Target, sulfur reduction protein DsrE from a Betaproteobacteria bacterium: MAAAQKVIVVLCMAGPRNPAAAATALVYAQTARALDAVVEVHLTGESVRLAFQGEAASLYSDSKREHSIQSFFERCHEMGIKLYVCGMAMQEHHHGEALIPEVQGVAGTTSVLGQMLHEGARVLTF

Starting nanobody, numbered sequentially along the chain: DVQLVESGGGLVQPGGSLRLSCAASESIFDDPFMAWYRQGPGEQRELVAVIWKDGSTLYADSVKGRFTISRDNAKNMVYLLMSNLRPEDTAVYYCNRDSREPWGQGTQVTVSS

Computed backbone of the complex, before any changes:
Amino acid sequence: MAAAQKVIVVLCMAGPRNPAAAATALVYAQTARALDAVVEVHLTGESVRLAFQGEAASLYSDSKREHSIQSFFERCHEMGIKLYVCGMAMQEHHHGEALIPEVQGVAGTTSVLGQMLHEGARVLTF
Amino acid sequence: DVQLVESGGGLVQPGGSLRLSCAASESIFDDPFMAWYRQGPGEQRELVAVIWKDGSTLYADSVKGRFTISRDNAKNMVYLLMSNLRPEDTAVYYCNRDSREPWGQGTQVTVSS
């Protein structure tokens, strides 16, 4: 088996105040996975709030409210996409909320940049 | 390339206590956070607790109030004090600094009567 290309999708600006951008980022992650990449999604900045229980379920990618942001996380999980929250962003924004079950762990910039510099990961930022 | 070695696991009865240790091969003083994870039989690895450099902490809901994470930077150690243990806490426990390979061998905690 040839080594699969790694793609990391970072959500920084694409957070609760811009759900359409968050949905777009997650579609890029899903599309990369469908193209056989190994995919991670990292929430940083204010986007970490999307991982708090209930937040993503109350946000929609469109004005007709047909697709919650939580549904995009659920799809990512079904496809094997790993979801991480940035430790420093969590320290800033987390005040006791439970995390959605799709979160696999806490990871910082060293995880993202280390994979880019030493493991050939392609990094997309939103 | 910090190596992390977990220890302190064992067999305990329900309601018992254990303290897990995570020894780092080099200084962790400047690390922004350290975390404990666990993996039960046939389950995915899950986040248990996080400690940040400033001492603030985060706990999974399932362990909140029963587990305490701490760090001793002088000894390059991170600890997990587990109290009032339940059978569902049975798992291999791992420490990690960034959710990345390499993971250590972990330390087995088994809670059974």
């Amino acid at each position: 088996m040839a080594a699969a290309q790694k793609v990391i999708v970072v959500l920084c600006m694409a957070g609760p105040r811009n759900p359409a951008a968050a949905a777009t980022a997650l579609v890029y992650a899903q599309t990369a996975r469908a193209l056989d990449a190994v995919v991670e999604v990292h929430l940083t900045g204010e986007s970490v709030r999307l991982a708090f229980q209930g937040e993503a379920a109350s946000l929609y990618s469109d004005s007709k409210r047909e697709h919650s942001i939580q549904s995009f996380f659920e799809r990512c999980h079904e496809m094997g996409i790993k979801l991480y929250v940035c430790g420093m962003a969590m320290q800033e924004h987390h005040h006791g909320e439970a995390l959605i079950p799709e979160v696999q762990g806490v990871a910082g910039t060293t995880s993202v940049l280390g994979q880019m510099l030493h493991e050939g990961a392609r990094v997309l930022t939103f | 390339d910090v190596q992390l070695v977990e220890s302190g696991g064992g067999l305990v009865q329900p309601g018992g206590s254990l303290r897990l240790s995570c020894a780092a091969s080099e200084s962790i003083f400047d690390d922004p956070f350290m975390a404990w994870y666990r993996q039960g039989p046939g389950e995915q690895r899950e986040l248990v607790a996080v400690i940040w450099k400033d001492g603030s902490t985060l706990y999974a809901d399932s362990v909140k109030g029963r587990f305490t994470i701490s760090r001793d930077n002088a000894k390059n150690m991170v600890y997990l004090l587990m109290s009032n243990l339940r059978p569902e806490d049975t798992a291999v426990y791992y420490c990690n600094r960034d959710s990345r390979e390499p993971w250590g061998q972990g330390t087995q905690v088994t809670v059974s009567s």

All structures and outcomes here were computed, and none was confirmed by experiment.

## Trial 1: D98V

D98V replaced the binder's CDR3 Asp98, which lay against target Ala107 and Ser111 and hydrogen-bonded to the backbone of Gly108 and Ser111. Relative to the reference (the best design so far, here the starting nanobody), the mutation was predicted to strongly disfavor complex formation. No reliable binding pose emerged, probably because valine's side chain cannot accept hydrogen bonds from the target backbone.

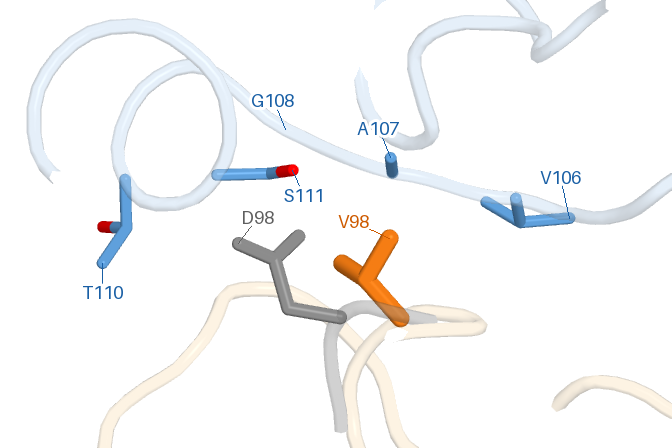
D98V laid onto the earlier pose near target Ala107, Gly108 and Ser111, with the old side chain gray, the new one orange and target residues blue. Dashes in these pictures mark polar contacts in a single prediction; some don't hold up in repeat predictions, and the text doesn't count them.

## Trial 2: F33L and R100I

F33L changed CDR1 Phe33, which covered target Gly87, Val106, Ala107 and Gly108. R100I changed CDR3 Arg100, which touched target Ser111 and formed a salt bridge with Glu119. Next to the reference, the variant was predicted to bind worse. Leu33 kept only target Gly87 and Val106, Ile100 met Thr110, and the binder's Asp98 and Ser56 lost hydrogen bonds. These losses apparently outweighed new packing elsewhere.

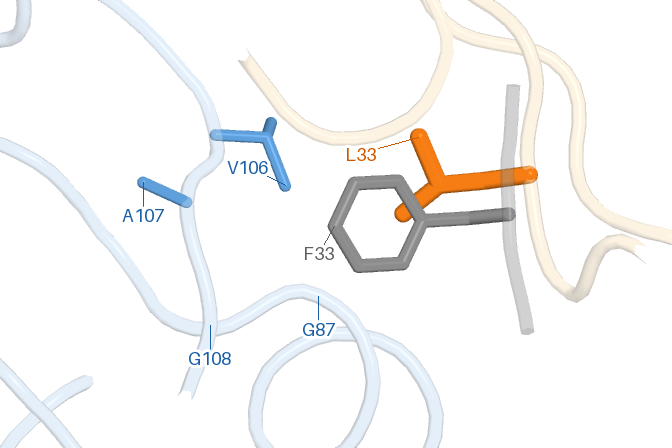
F33L beside target Gly87, Val106, Ala107 and Gly108.

## Trial 3: W52D and D54E

Both mutations fell in CDR2. Trp52 rested on target Gly87, Met90 and Gln91 and hydrogen-bonded to the Gly87 backbone, while Asp54 hydrogen-bonded to Gln91. The pair left the nanobody a much weaker predicted binder, with no dependable placement on the target. Losing the indole's broad surface and hydrogen-bond donor was a likely cause, although D54E may have contributed.

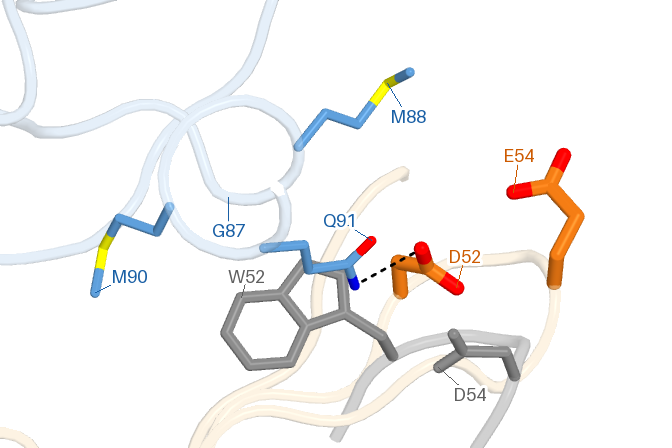
W52D and D54E near target Gly87, Met90 and Gln91.

## Trial 4: L58H

L58H altered CDR2 Leu58, which leaned on target His94. Relative to the reference, it seemed in the prediction to strongly disfavor complex formation. No convincing complex was found, suggesting that this site suited a nonpolar side chain better than a polar imidazole.

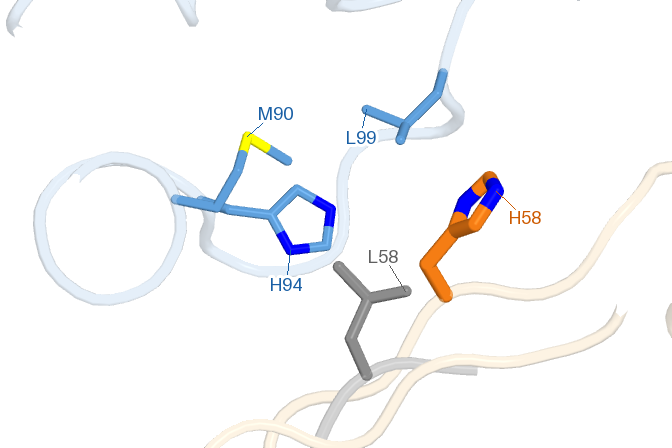
L58H among target Met90, His94 and Leu99.

## Trial 5: F33M and S99P

F33M replaced the ring over target Gly87 and Val106 through Gly108. S99P replaced CDR3 Ser99, which touched target Tyr84 and hydrogen-bonded to the Val106 backbone. The variant was predicted to bind far worse than the reference, and its pose was uncertain. Proline may have distorted CDR3, but its effect could not be separated from that of methionine.

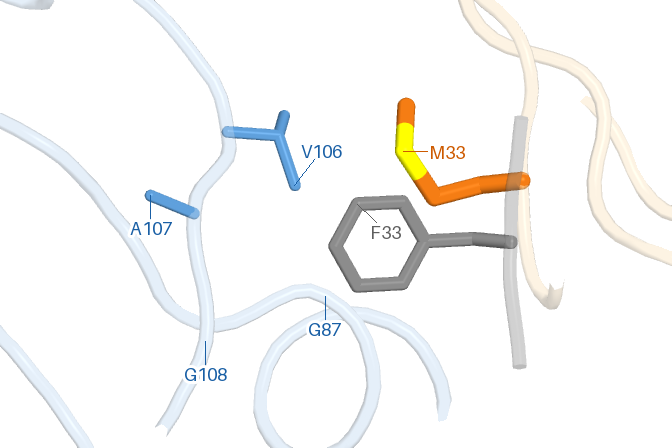
F33M beside target Gly87, Val106, Ala107 and Gly108.

## Trial 6: D98E

D98E lengthened the binder's acidic side chain that contacted target Ala107, Gly108 and Ser111. It left the nanobody a stronger predicted binder, and the variant became the reference. Glu98 lay against target Gly108 and kept the bond to the Ser111 backbone, while binder Ser56 lost its bond to target Gln91. The longer reach may have seated the carboxylate more comfortably, though the contacts alone did not explain the gain.

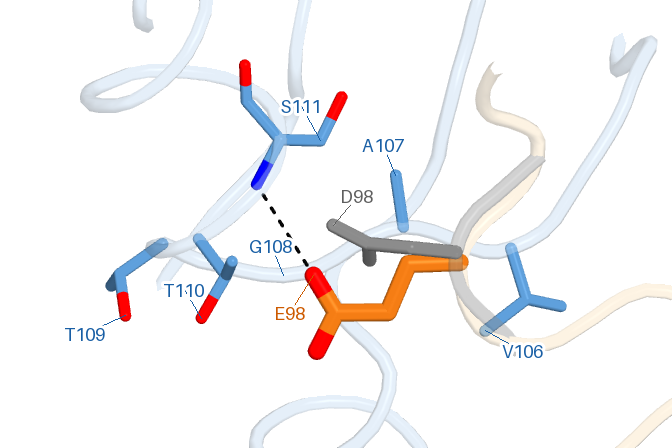
D98E near target Gly108, Thr110 and Ser111.

## Trial 7: W52M and R100Y

W52M removed the indole on target Gly87, Met90 and Gln91, and R100Y replaced an arginine that now only grazed target Thr110. Relative to the reference, the pair was predicted to strongly disfavor complex formation. Tyr100 spread across target Ser111, Gly114, Gln115 and Glu119, hydrogen-bonding to the last. Met52 kept target Met90 and Gln91 but lost Gly87, and binder Asp54 lost its bond to Gln91. The new tyrosine contacts apparently could not offset the disruption in CDR2.

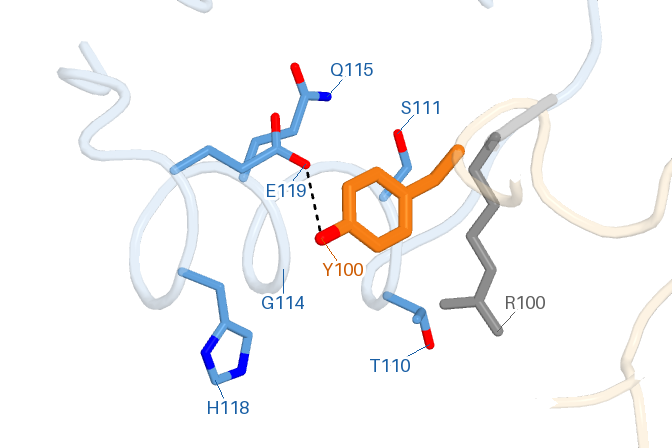
R100Y beside target Ser111, Gly114, Gln115 and Glu119.

## Trial 8: S56V and L58I

These mutations changed CDR2 Ser56, which brushed target Gln91, and Leu58, which rested on target His94. Next to the reference, the variant was expected to bind worse. Val56 made no lasting contact, while Ile58 still met His94. The beta-branched residues may have fitted less well, but the small contact changes offered little explanation.

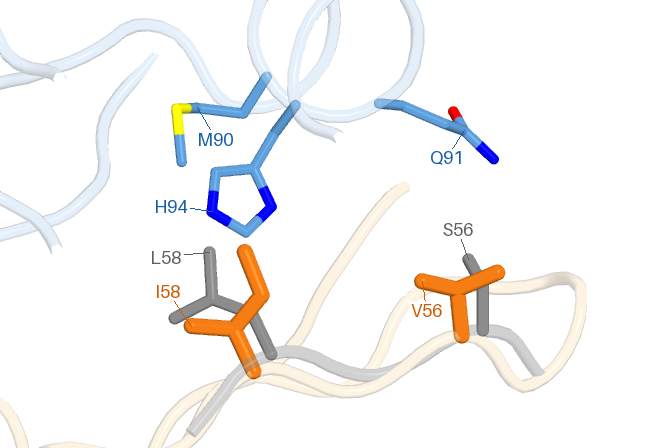
S56V and L58I near target Met90, Gln91 and His94.

## Trial 9: F33V and W52H

Both mutations shrank aromatic residues of the binder: Phe33, on target Gly87, Val106 and Ala107, and Trp52, on target Gly87, Met90 and Gln91. They left the nanobody a far weaker binder in the prediction. No trustworthy pose remained, perhaps because too much packing around target Gly87 was removed at once.

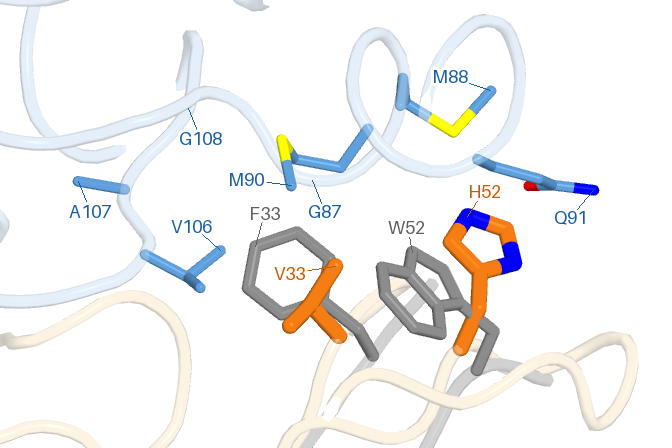
F33V and W52H around target Gly87, Met90, Gln91 and Val106.

## Trial 10: F33Y and E98P

F33Y added a hydroxyl to the ring on target Gly87, Val106 and Ala107, and E98P replaced the glutamate contacting target Gly108 and Ser111. Relative to the reference, they were computed to strongly disfavor complex formation. The binder could not be placed reliably. Loss of the carboxylate, as with D98V, was a plausible cause, though proline's rigidity or the added hydroxyl could also have mattered.

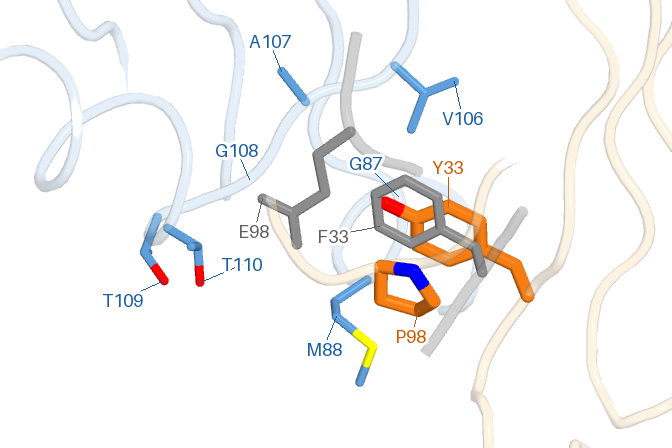
F33Y and E98P near target Gly87, Val106, Gly108 and Thr110.

## Trial 11: F33L and E98F

F33L trimmed the side chain over target Gly87, Val106 and Ala107, while E98F replaced the acid bonded to the target's Ser111 backbone. The variant was predicted to bind much worse than the reference and had no well-defined pose. This again fitted a need for an acid at binder position 98, without isolating it.

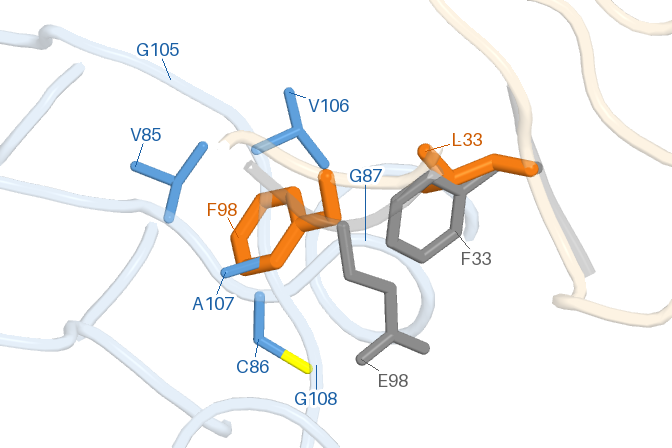
F33L and E98F laid onto the earlier pose near target Gly87, Val106, Ala107 and Gly108.

## Trial 12: D54Y and L58N

D54Y replaced the aspartate bonded to target Gln91, and L58N the leucine against target His94. Together they left the nanobody a far weaker predicted binder. The modelled arrangement was unreliable. Polar Asn58 may have repeated the problem of L58H, with the bulky Tyr54 possibly adding to it.

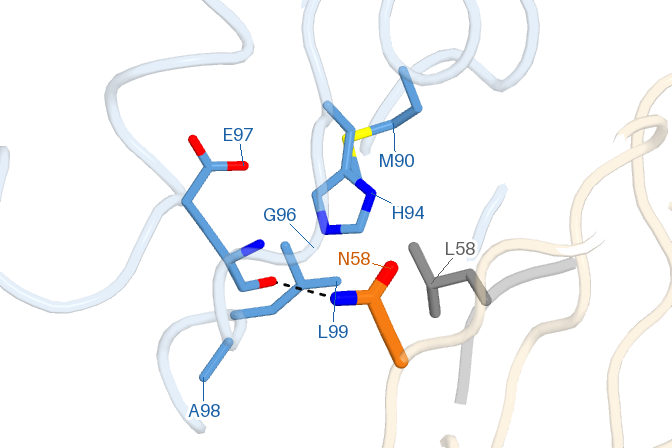
L58N among target Met90, His94 and Leu99.

## Trial 13: S99K

S99K replaced the small CDR3 serine that touched target Tyr84 and bonded to the Val106 backbone. Relative to the reference, it was predicted to disfavor complex formation. Lys99 gave up both contacts and lay against target Thr110, suggesting that the long, charged side chain could not fit where serine had.

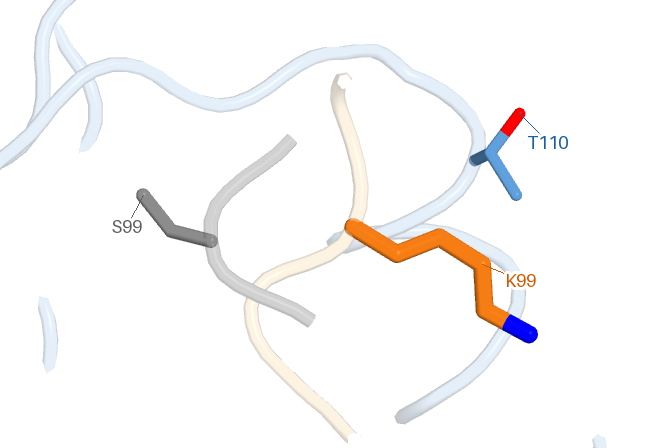
S99K beside target Thr110, with the old binder laid onto the new pose.

## Trial 14: R97G and R100L

These mutations removed CDR3 Arg97, which had no persistent target contact, and Arg100, which skimmed target Thr110. Next to the reference, the variant was predicted to bind better, and both were carried forward with D98E. Leu100 settled against target Tyr84 and Ala107, and Gly97 lightly touched Val106. Binder Glu98 gained a backbone-to-backbone hydrogen bond with target Gly108, while Ser99 traded its Tyr84 and Val106 contacts for a bond to Thr110. Glycine may have let the loop rearrange so that leucine reached a nonpolar patch.

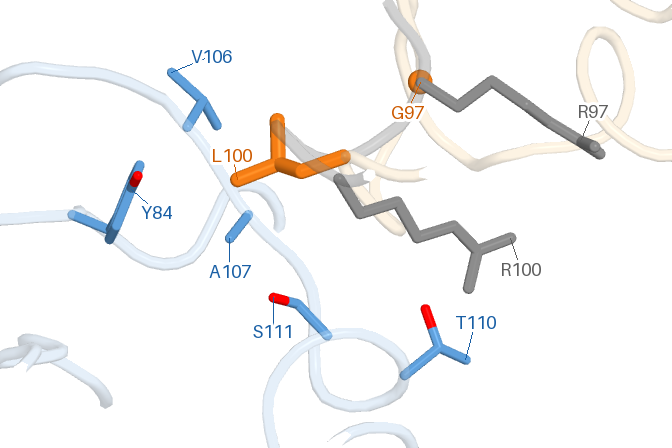
R97G and R100L near target Tyr84, Val106, Ala107 and Thr110.

## Trial 15: F33Q

F33Q put an amide in place of the ring on target Gly87, Val106 and Ala107. It left the nanobody about as good a predicted binder, and the reference kept Phe33. Gln33 touched only target Val106, and binder Ser99 lost its bond to target Thr110. The ring therefore seemed dispensable, at least with this CDR3.

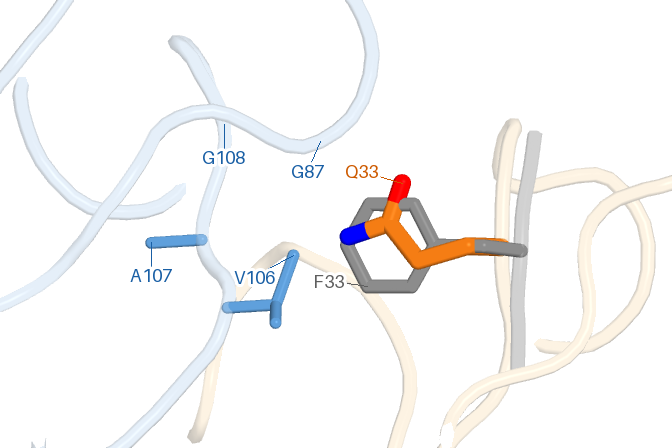
F33Q beside target Gly87, Val106 and Ala107.

## Trial 16: F33E and L58G

F33E introduced a charge where the ring met target Gly87, Val106 and Ala107. L58G removed a side chain that now touched both target His94 and Leu99. Relative to the reference, the pair was predicted to strongly disfavor complex formation. No credible pose resulted, possibly owing to lost packing at position 58, the cost of burying a charge at position 33, or both.

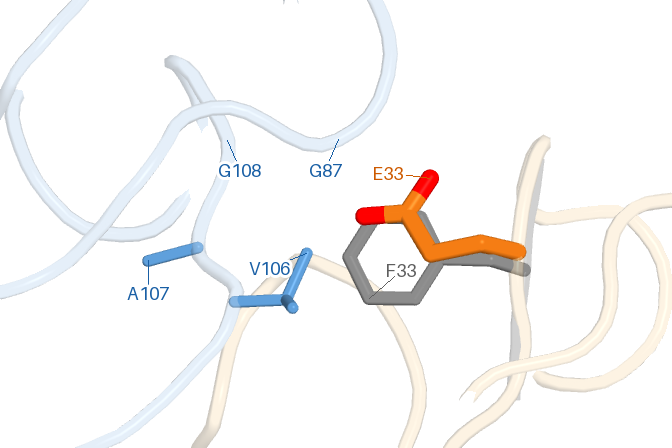
F33E beside target Gly87, Val106 and Ala107.

## Trial 17: D54K and L58E

D54K reversed the charge of the residue bonded to target Gln91, and L58E replaced the leucine on target His94 and Leu99. The variant was expected to bind far worse than the reference. Lys54 scarcely reached Gln91, Glu58 touched and hydrogen-bonded to His94 but lost Leu99, and binder Ser99 lost its bond to target Thr110. The new hydrogen bond apparently did not repay these losses.

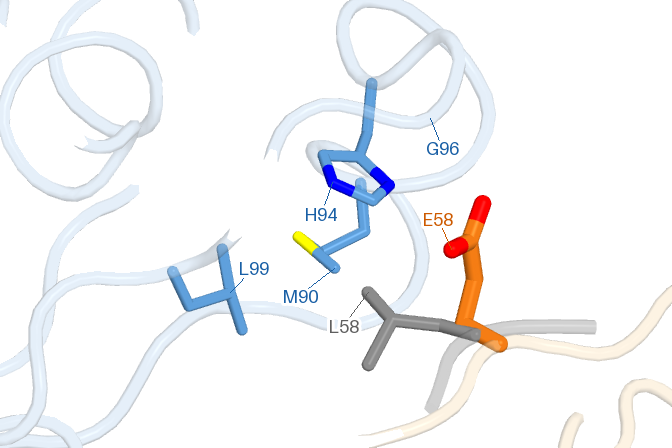
L58E among target Met90, His94 and Leu99.

## Trial 18: S56K and L58F

S56K lengthened the residue that brushed target Gln91, and L58F enlarged the one on target His94 and Leu99. They left the nanobody a stronger predicted binder, and the variant became the reference. Lys56 lay along target Gln91 and hydrogen-bonded to the backbone of Gln91 and His94, while Phe58 reached Met90 as well as His94 and Leu99. Lysine's reach to backbone carbonyls and the ring's fuller packing could each have helped.

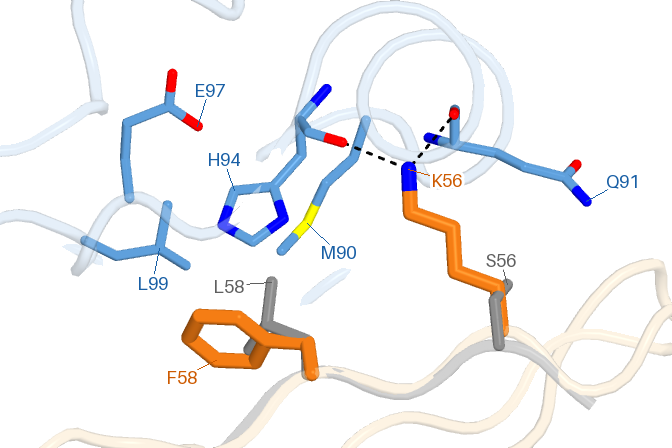
S56K and L58F against target Met90, Gln91, His94 and Leu99.

## Trial 19: K56S and F58A

K56S reverted the lysine bonded to target Gln91 and His94, and F58A removed the ring on target Met90, His94 and Leu99. Relative to the reference, they were predicted to disfavor complex formation. Ser56 only grazed Gln91, Ala58 kept only His94, and binder Glu98 lost a bond to target Thr110. New contacts, including a backbone bond between binder Tyr59 and target Leu99, seemed insufficient to compensate.

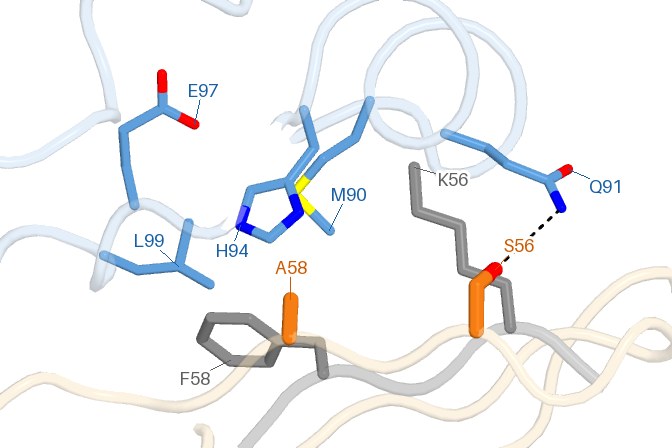
K56S and F58A near target Met90, Gln91, His94 and Leu99.

## The final design and what the target wants

The best design came from trial 18 and carried S56K, L58F, R97G, D98E and R100L. It was predicted to bind far better than the starting nanobody, with a confidently modelled interface.

Final sequence: DVQLVESGGGLVQPGGSLRLSCAASESIFDDPFMAWYRQGPGEQRELVAVIWKDGKTFYADSVKGRFTISRDNAKNMVYLLMSNLRPEDTAVYYCNGESLEPWGQGTQVTVSS

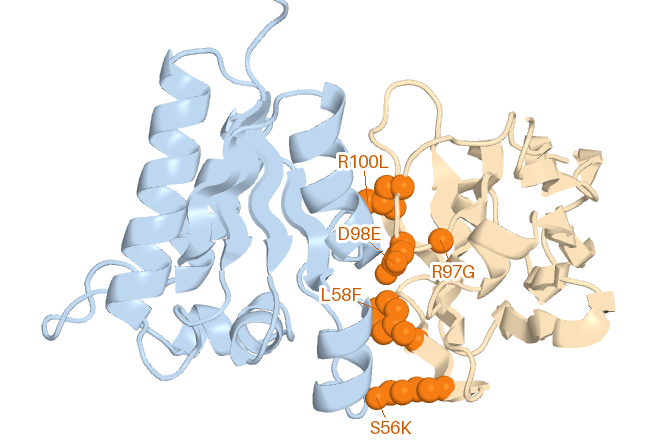
The final complex, with the target pale blue, the binder pale orange and side chains that differ from the start as orange spheres.

In CDR3, the predictions favored an acid at position 98, preferably glutamate, facing target Gly108 through Ser111. Single mutations supported this preference directly. They also favored Gly97 paired with a nonpolar Leu100 against target Tyr84 and Ala107, and a small serine over lysine at position 99.

In CDR2, they favored keeping Trp52 across target Gly87, Met90 and Gln91, with Asp54 bonded to Gln91. A long hydrogen-bond donor at position 56 and a large nonpolar residue at 58 did best together, as Lys56 and Phe58. Apart from L58H, this evidence came from paired mutations.

Binder position 33 accepted phenylalanine or glutamine against target Val106. Framework Tyr37, Gln44 and Leu47 contacted target Gln104 through Val106, and CDR1 Pro32 touched target Met88, but none was varied.

The predictions argued against nonpolar residues at binder position 98, polar or very small ones at 58, and smaller replacements for Trp52. Variants that disturbed these sites fared worse even when they gained contacts elsewhere.